Interviewer: The target is an OB domain-containing protein: MFTSRFVAYKLEIKDIEGAEWKENKAVINGLEVVRARVMGTVVQVKKGPGFCFLTIDDETGVIGVKGFGDEVELLERIREGDIIDVIGKLKRYEERCYISPEIVRVIRNPNWYVLRKLELMRRVEVKPVEVAEEYIVDEEKRKELIRIIKELDEGEGAEFESIRKKLKLSEKGLEELLFSLLKDGFIYEPKPRRYKVLE

The starting binder is a nanobody, numbered sequentially along its chain: QVQLQESGGGLVQAGGSLRLSCAASGSISGADALGWYRQAPGKQRELVAAIYIGVYISYANSVKGRFTISRDNAANTVYLQMNSLKPEDTAVYYCNVIIFDPGNPFPDYWGQGTQVTVSS

Folding the sequences together gives this model.
Amino acid sequence: MFTSRFVAYKLEIKDIEGAEWKENKAVINGLEVVRARVMGTVVQVKKGPGFCFLTIDDETGVIGVKGFGDEVELLERIREGDIIDVIGKLKRYEERCYISPEIVRVIRNPNWYVLRKLELMRRVEVKPVEVAEEYIVDEEKRKELIRIIKELDEGEGAEFESIRKKLKLSEKGLEELLFSLLKDGFIYEPKPRRYKVLE
Amino acid sequence: QVQLQESGGGLVQAGGSLRLSCAASGSISGADALGWYRQAPGKQRELVAAIYIGVYISYANSVKGRFTISRDNAANTVYLQMNSLKPEDTAVYYCNVIIFDPGNPFPDYWGQGTQVTVSS
């Protein structure tokens, strides 16, 4: 497994709707945009054999997130009403733009949605956000961490070093995963360096 | 609003061929999914073949190598060429079109179905 870097732009859907297109590449505000990062509420889900389609609404517009084949597993557990943060390629099919998903997260902490909206309101001088694959939290690793925290929690929360040894992670690696779950509201820290699943 | 009408079904001997057509009342060139499904008596409707966003083609394992899905955008028509037919292929065949645009609450369009009967 190798680590690579790519750029994804935090955008509102209205910016994507206003894009100019040159040879399958979107141009937004004079910048070539291959990948977008969009946060919105899922307002429609359509599933079938070999595909899963979502419509997300970020209050500036709506856009489809369309998964096919192996991409279906990124979307198949998402339900209408979920708030999701999607990173993916901007694609165009028959004059309609959609997101081809690469990374999808369900946002359980509404404060992150509010932060994104505020950040985008100030974006006149906001530079594109660089996204390195190593900083994108693997959903399977997140599920495993939650399971281990539940397993090791004997009442006062699972202890950091016990978790780290069980998962065989570096201190920094585990801190980053725990921070992701804390930020999204899946766990909390009842005592220093002890973690408990938030019910 | 798209209406779909299947045709080309009928009675055929095992080993024979049929070509099903599905005529659409409107443009299908932008459809996200174009598909054929079938339903035998007492069974659930199952996917036979599909074209997703004009690029990905999927077939049920039971029909691979025997059936071919295609489309003619100018005629707004989807086809299913069925070769080497078997009695197990006997079913009502339905055309399905999905147009998944934001703001379309009913993206799913179905035809009325056409009977295919394969005799020994």

Where do they meet?

Designer: On the target's strands and adjoining loops, where aromatic Phe51, Phe53, Phe68, Tyr93 and Tyr98 lie alongside positively charged Lys46, Lys66 and Arg96. All three of the nanobody's CDR loops take part. The structures and the effects of mutations are computed, with no experiment behind them.

Interviewer: Take the nanobody with glutamate in place of Asp32 and threonine in place of Asp108. What do those aspartates do?

Designer: Asp32, in CDR1, lies against the target's Phe53 and forms salt bridges with Lys66 and Arg96. Asp108, in CDR3, pairs with target Lys46. The design is a large predicted loss, with no reliable binding arrangement. Glutamate keeps the charge but may reach too far, while threonine gives up the charge altogether.

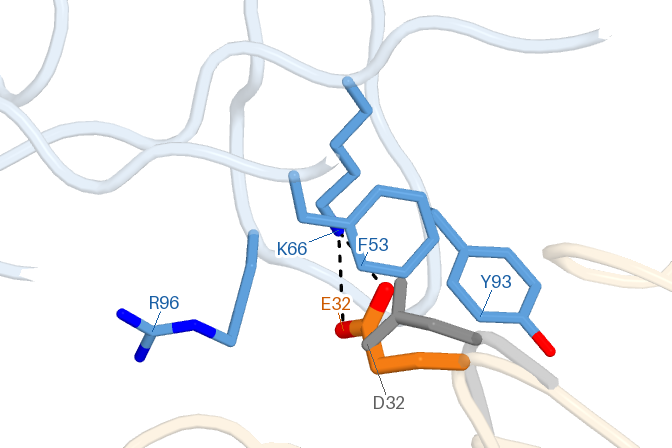
Glutamate in place of Asp32 near target Phe53, Lys66 and Arg96, with the old side chain gray, the new one orange and target residues blue. Each close-up shows one of several predicted models, with close polar atoms joined by dashes; the text counts only contacts that most of the models share.

Interviewer: What about leucine in place of Tyr52 and lysine in place of Asn104?

Designer: Tyr52, in CDR2, rests on the target's Phe51 and Phe68 and hydrogen-bonds to the backbone of Pro49. The backbone of CDR3's Asn104 bonds to target Gln44. This gives a predicted loss. Leucine still touches both rings but cannot make the hydrogen bond, which may matter. Lysine keeps the backbone bond, though it brings positive charge toward an already positive surface.

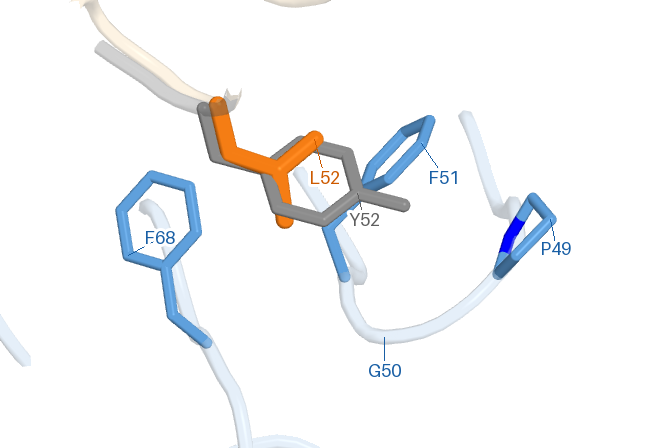
Leucine in place of Tyr52, with target Pro49, Phe51 and Phe68.

Interviewer: And leucine in place of Ile98, with tryptophan in place of Phe100?

Designer: Both are in CDR3. Ile98 touches the target's Phe51, while Phe100 sits against Gln44, Lys46, Phe53, Leu54 and Thr55. The prediction is a loss. Yet leucine adds target Lys46 and Phe53, and tryptophan hydrogen-bonds to Thr55 and the Leu54 backbone. The contacts don't explain this one.

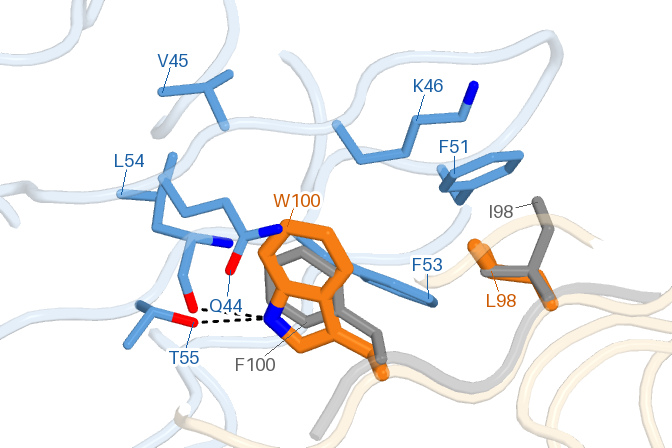
Tryptophan in place of Phe100 and leucine in place of Ile98, with target Lys46, Phe51, Phe53, Leu54 and Thr55.

Interviewer: How about serine in place of Pro102 and aspartate in place of Asn104?

Designer: Pro102, in CDR3, nestles against the target's Thr55, Val62 and Ile63, and Asn104 has its backbone bond to Gln44. Together the mutations bring a predicted loss. Aspartate retains that bond, but serine makes no lasting contact. Proline probably supplies both nonpolar surface and loop stiffness.

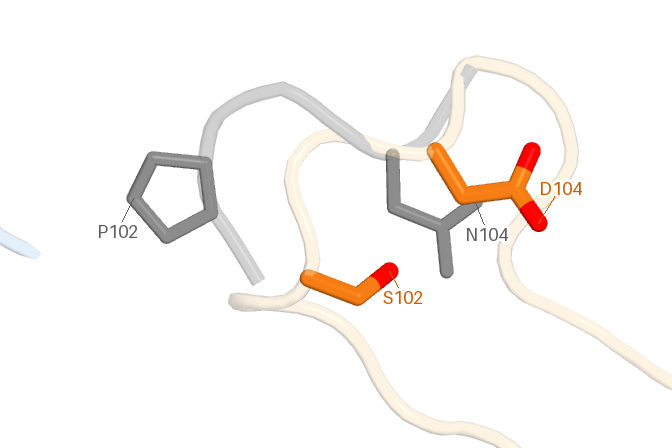
Serine in place of Pro102 and aspartate in place of Asn104, with the old binder overlaid on the new pose.

Interviewer: Suppose we put alanine in place of Gly54 and aspartate in place of Phe100.

Designer: Gly54, in CDR2, bonds through its backbone to the target's Tyr93, and Phe100 covers the patch around Phe53. A large loss is predicted, and the model finds no dependable placement. Burying a charge where a ring sat is probably costly, though alanine could also strain CDR2.

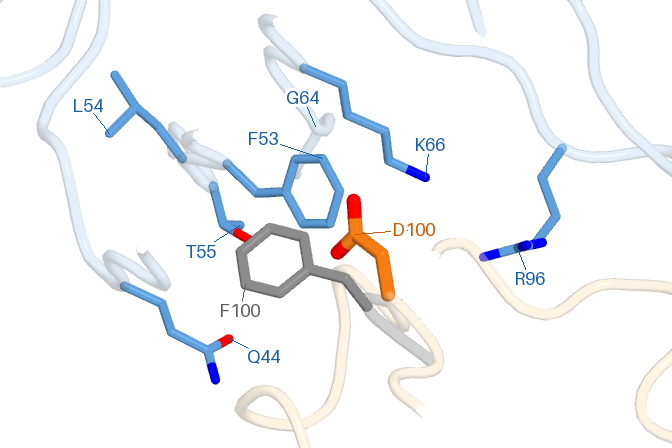
Aspartate in place of Phe100, overlaid on the earlier pose near target Phe53, Leu54 and Thr55.

Interviewer: What happens with tyrosine in place of Ser29 and leucine in place of Asp108?

Designer: The backbone of CDR1's Ser29 bonds to the target's Tyr93, and Asp108 pairs with Lys46. This design is a large predicted loss, and its position on the target is uncertain. Leucine cannot form a salt bridge, and tyrosine may crowd the neighboring target loop.

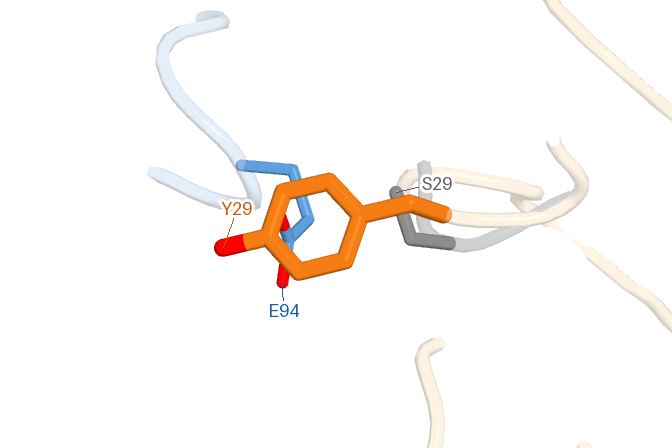
Tyrosine in place of Ser29, overlaid on the earlier pose beside target Glu94.

Interviewer: And asparagine in place of both Tyr56 and Phe100?

Designer: Tyr56, in CDR2, leans on the target's Phe68, while Phe100 lies over Phe53 and its neighbors. The predicted loss is large, with no trustworthy complex. Small polar amides probably cannot cover the surface those rings did.

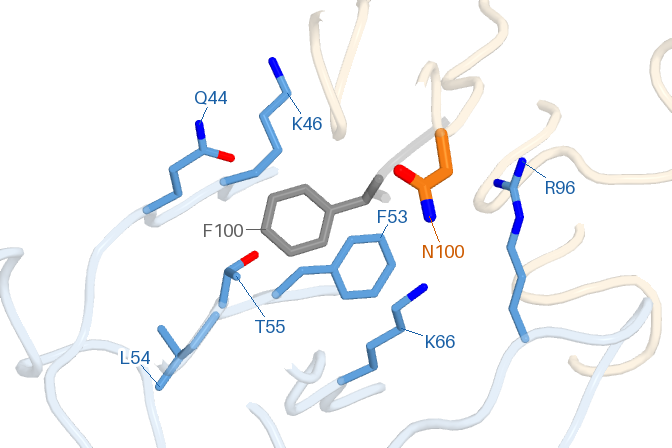
Asparagine in place of Phe100, with target Gln44, Phe53, Leu54 and Thr55.

Interviewer: What about leucine in place of both Asp32 and Tyr52?

Designer: Asp32 pairs with the target's Lys66 and Arg96, and Tyr52 meets Pro49, Phe51 and Phe68. We get a large predicted loss and no settled pose. Leu52 still allows docking in the earlier design, so removing the charge at 32 is the likelier cause of the extra damage.

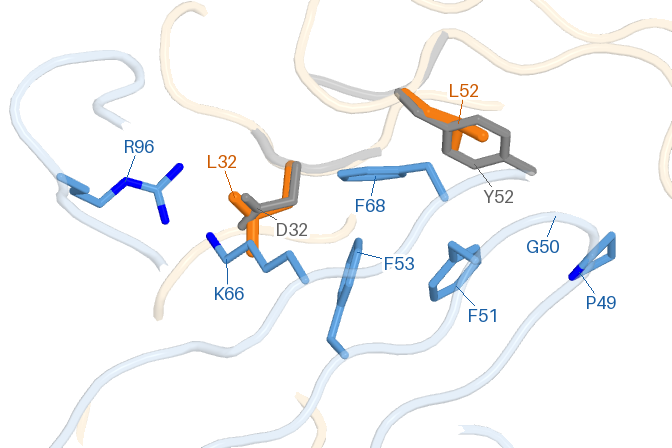
Leucine in place of Tyr52 and Asp32, overlaid on the earlier pose with target Phe51, Lys66, Phe68 and Arg96.

Interviewer: Take tyrosine in place of Asp32 and alanine in place of Ile98.

Designer: Besides its salt bridges, Asp32 touches the target's Phe53, and Ile98 touches Phe51. The outcome is a large predicted loss, without a credible docking position. Tyrosine is bulky and uncharged, and alanine may leave a gap beside Phe51.

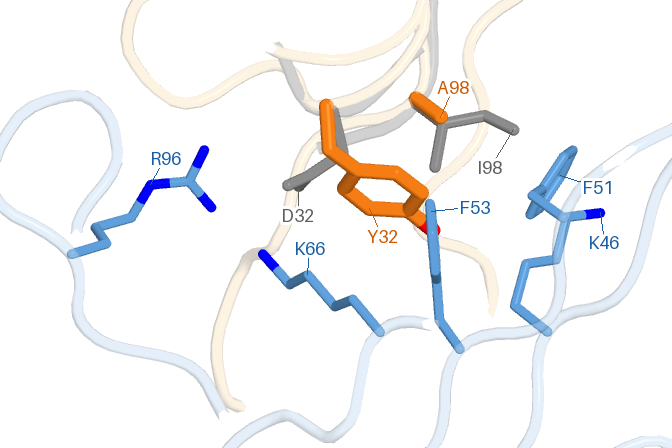
Tyrosine in place of Asp32 and alanine in place of Ile98, overlaid on the earlier pose with target Phe51, Phe53 and Lys66.

Interviewer: How does leucine in place of Gly30 fare, with asparagine in place of Asp108?

Designer: Gly30, in CDR1, makes a backbone bond to the target's Arg96, and Asp108 pairs with Lys46. The pair comes out as a large predicted loss, with no reliable pose. Asparagine resembles aspartate but is neutral, which suggests the charge matters. Still, leucine could be disturbing CDR1.

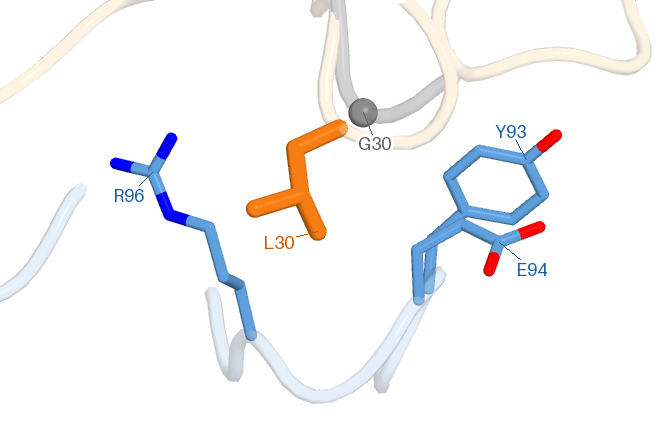
Leucine in place of Gly30, with target Tyr93, Glu94 and Arg96.

Interviewer: What about leucine in place of Ile53 and glycine in place of Val55?

Designer: Both are in CDR2. Ile53 sits among the target's Phe68, Tyr93 and Tyr98, while Val55 has no persistent contact. This is a predicted gain and becomes the best design so far. Leucine touches the same rings, and glycine stays clear of the target. The nanobody's Ser29 gains a hydrogen bond to Glu94, Tyr52 reaches Gly50, and the Phe100 backbone bonds to Lys66, although Gly54 and framework Arg71 lose their bonds to Tyr93. Leucine's shape or glycine's flexibility may let the loop settle better.

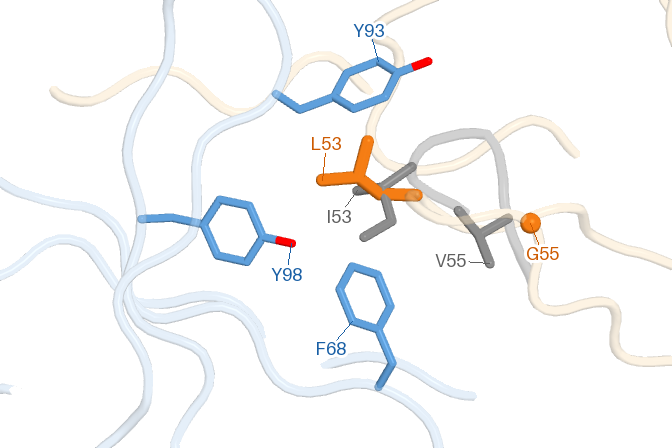
Leucine in place of Ile53 and glycine in place of Val55, with target Phe68, Tyr93 and Tyr98.

Interviewer: Carrying those forward, what about tryptophan in place of Ser29 and lysine in place of Asp32?

Designer: Ser29 now bonds to the target's Tyr93 and Glu94, and Asp32 still pairs with Lys66 and Arg96. The predictions show a large loss. The nanobody docks differently, with tryptophan making no stable contact and lysine lying against target Leu115, near the like-charged Lys10. Reversing the charge plausibly repels it from the original site.

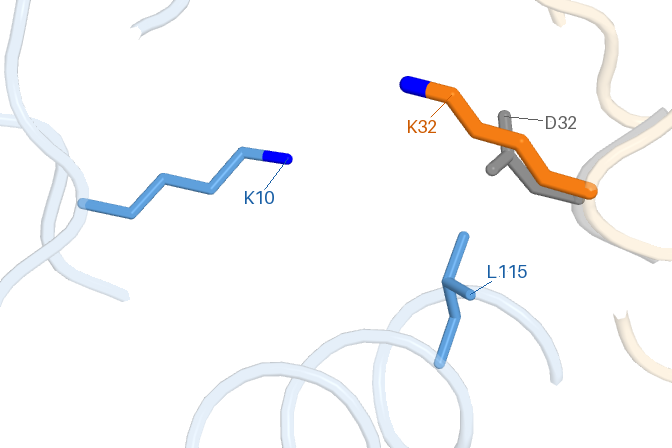
Lysine in place of Asp32 near target Lys10 and Leu115, with the old binder overlaid on the new pose.

Interviewer: And leucine in place of Gly103, with arginine in place of Asn104?

Designer: In CDR3, Gly103 only grazes the target's Gln44, while Asn104 bonds to it through the backbone. The result is a predicted loss. Leucine reaches target Val62, but arginine loses the backbone bond, and the nanobody's Asp101 loses its salt bridge to Arg96. Like lysine earlier, arginine may be unwelcome near this positive surface.

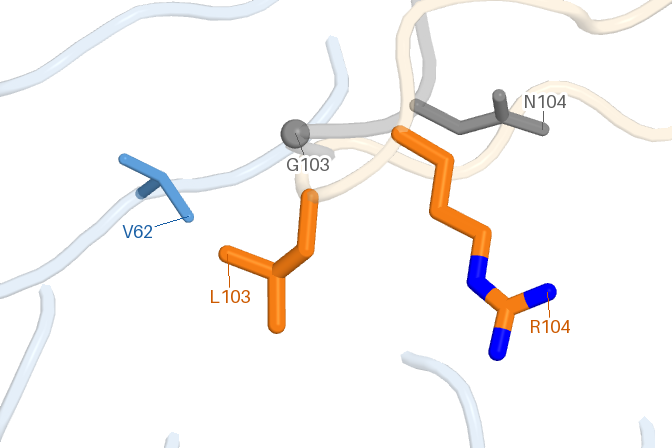
Arginine in place of Asn104 and leucine in place of Gly103, with target Val62.

Interviewer: Consider tyrosine in place of Gly30 and valine in place of Leu53.

Designer: Gly30 has its backbone bond to the target's Arg96, and Leu53 sits in the aromatic cluster. That design registers a predicted loss. Tyrosine keeps the bond and lies against Glu94 and Arg96, and valine touches the same rings. However, the recently gained contacts to target Glu94, Gly50 and Lys66 weaken or vanish, so the shorter valine or the bulky tyrosine may shift the fit.

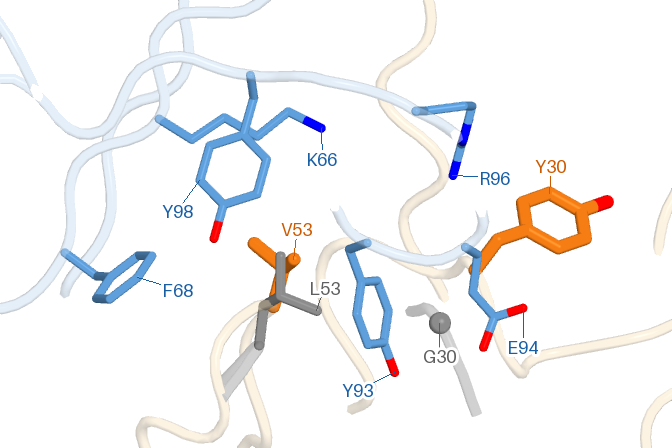
Valine in place of Leu53 and tyrosine in place of Gly30, with target Phe68, Tyr93, Glu94, Arg96 and Tyr98.

Interviewer: What about aspartate in place of Tyr52 and tyrosine in place of Pro102?

Designer: Tyr52 spans the target's Pro49, Gly50, Phe51 and Phe68, and Pro102 meets Thr55, Val62 and Ile63. A large predicted loss follows, with no convincing complex. Aspartate probably suits the aromatic surface poorly, and tyrosine may not fit proline's space.

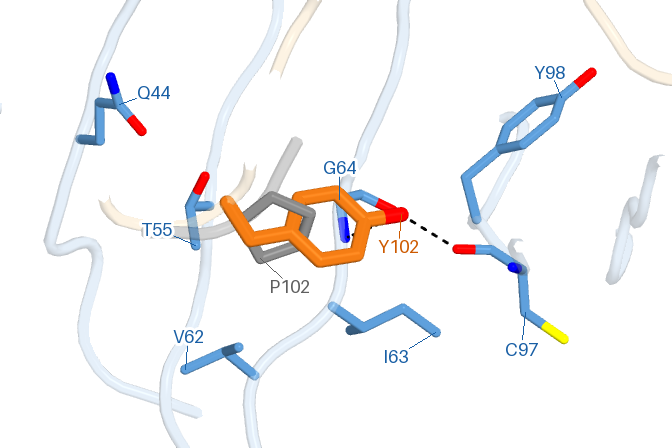
Tyrosine in place of Pro102, with target Thr55, Val62 and Ile63.

Interviewer: And leucine in place of both Gly103 and Phe106?

Designer: Gly103 just brushes the target's Gln44, and Phe106, also in CDR3, makes no sustained contact. The design earns a predicted gain and is now the best so far. Leu103 rests on target Val62, taking over from Pro102, and the Leu106 backbone bonds to Lys46. The nanobody's Asp101 and Pro102 gain backbone bonds to Gln44 and Thr55, and Ile98 reaches Lys46, suggesting a better-seated loop. The Phe100 bond to Lys66 goes, as does the Asp101 salt bridge, which therefore seems dispensable. Leu103 also appears in the loss with Arg104, so its companion mutation evidently matters.

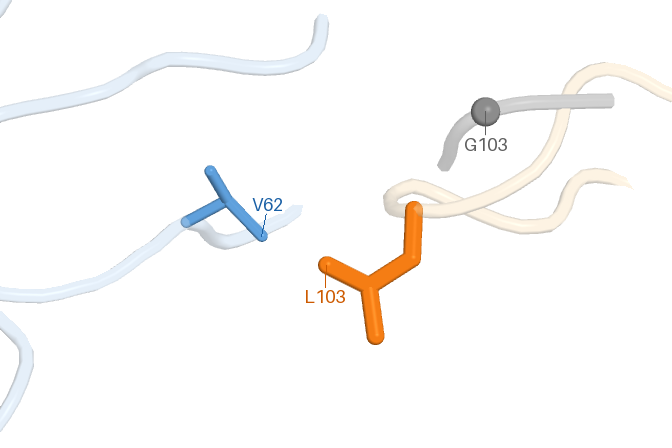
Leucine in place of Gly103 beside target Val62, with the old binder overlaid on the new pose.

Interviewer: Keeping those leucines, what about serine in place of Tyr56 and glutamate in place of Asp101?

Designer: Tyr56 now rests on the target's Gly69, and Asp101 has its backbone bond to Gln44. Here the model predicts a loss. Serine loses touch with the target, and glutamate lies against Arg96 without a salt bridge or the Gln44 bond. The nanobody's Tyr52 also leaves Phe51, and Pro102 loses its bond to Thr55, so both loops may be loosening.

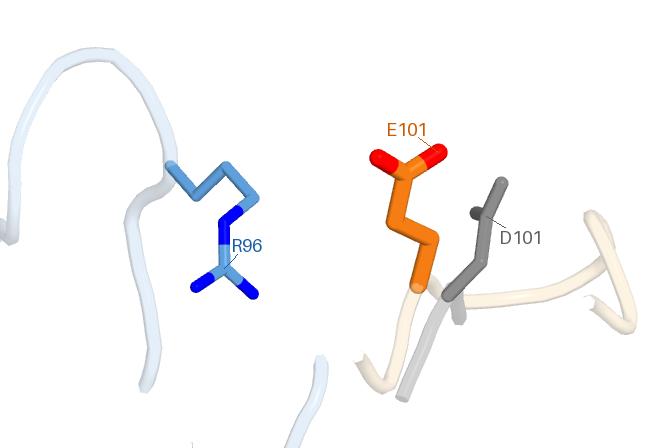
Glutamate in place of Asp101, with target Arg96.

Interviewer: How about lysine in place of Ser29 and tryptophan in place of Asp32?

Designer: Ser29 bonds to the target's Tyr93 and Glu94, while Asp32 touches Phe53 and pairs with Lys66. It is a large predicted loss, and the placement is unreliable. Tryptophan removes the negative charge, and both new side chains may be too large.

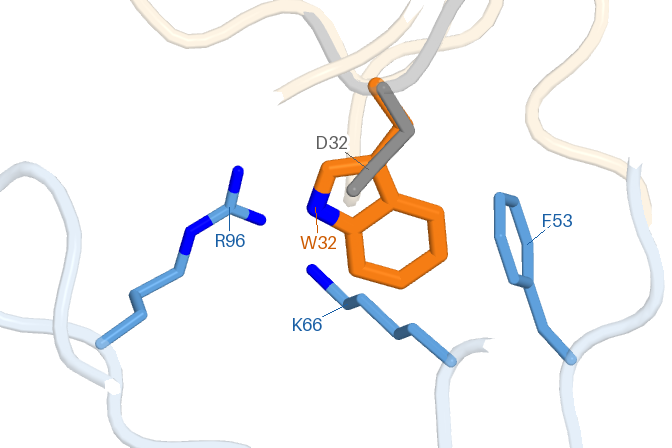
Tryptophan in place of Asp32, overlaid on the earlier pose with target Phe53, Lys66 and Arg96.

Interviewer: Which design is best overall?

Designer: The one carrying Leu53, Gly55, Leu103 and Leu106: QVQLQESGGGLVQAGGSLRLSCAASGSISGADALGWYRQAPGKQRELVAAIYLGGYISYANSVKGRFTISRDNAANTVYLQMNSLKPEDTAVYYCNVIIFDPLNPLPDYWGQGTQVTVSS

It is a large predicted gain over the start, with moderate confidence in the modelled interface.

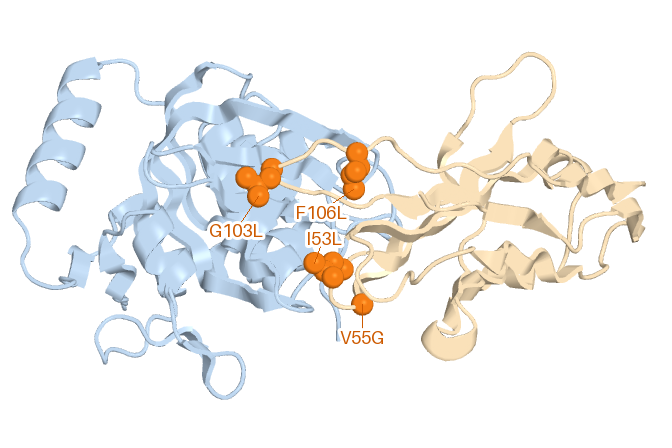
The whole final complex, with the target pale blue, the binder pale orange and the changed side chains as orange spheres.

Interviewer: So what does this target want from a binder?

Designer: Mutations come in pairs here, so each position's role is inferred. The predictions favor aspartates at nanobody positions 32 and 108, facing the target's Lys66 and Lys46. They favor Tyr52 and Leu53 against the aromatic surface around target Phe68, Tyr56 nearby, and Ile98, Phe100 and Pro102 across the strands bearing Phe51, Phe53 and Thr55. Leucines at 103 and 106 do well together, as does Gly55 alongside Leu53. They disfavor replacing either key aspartate, enlarging Ser29 or Gly30, trading the interface rings for small polar side chains, and putting positive charge at 32 or 104.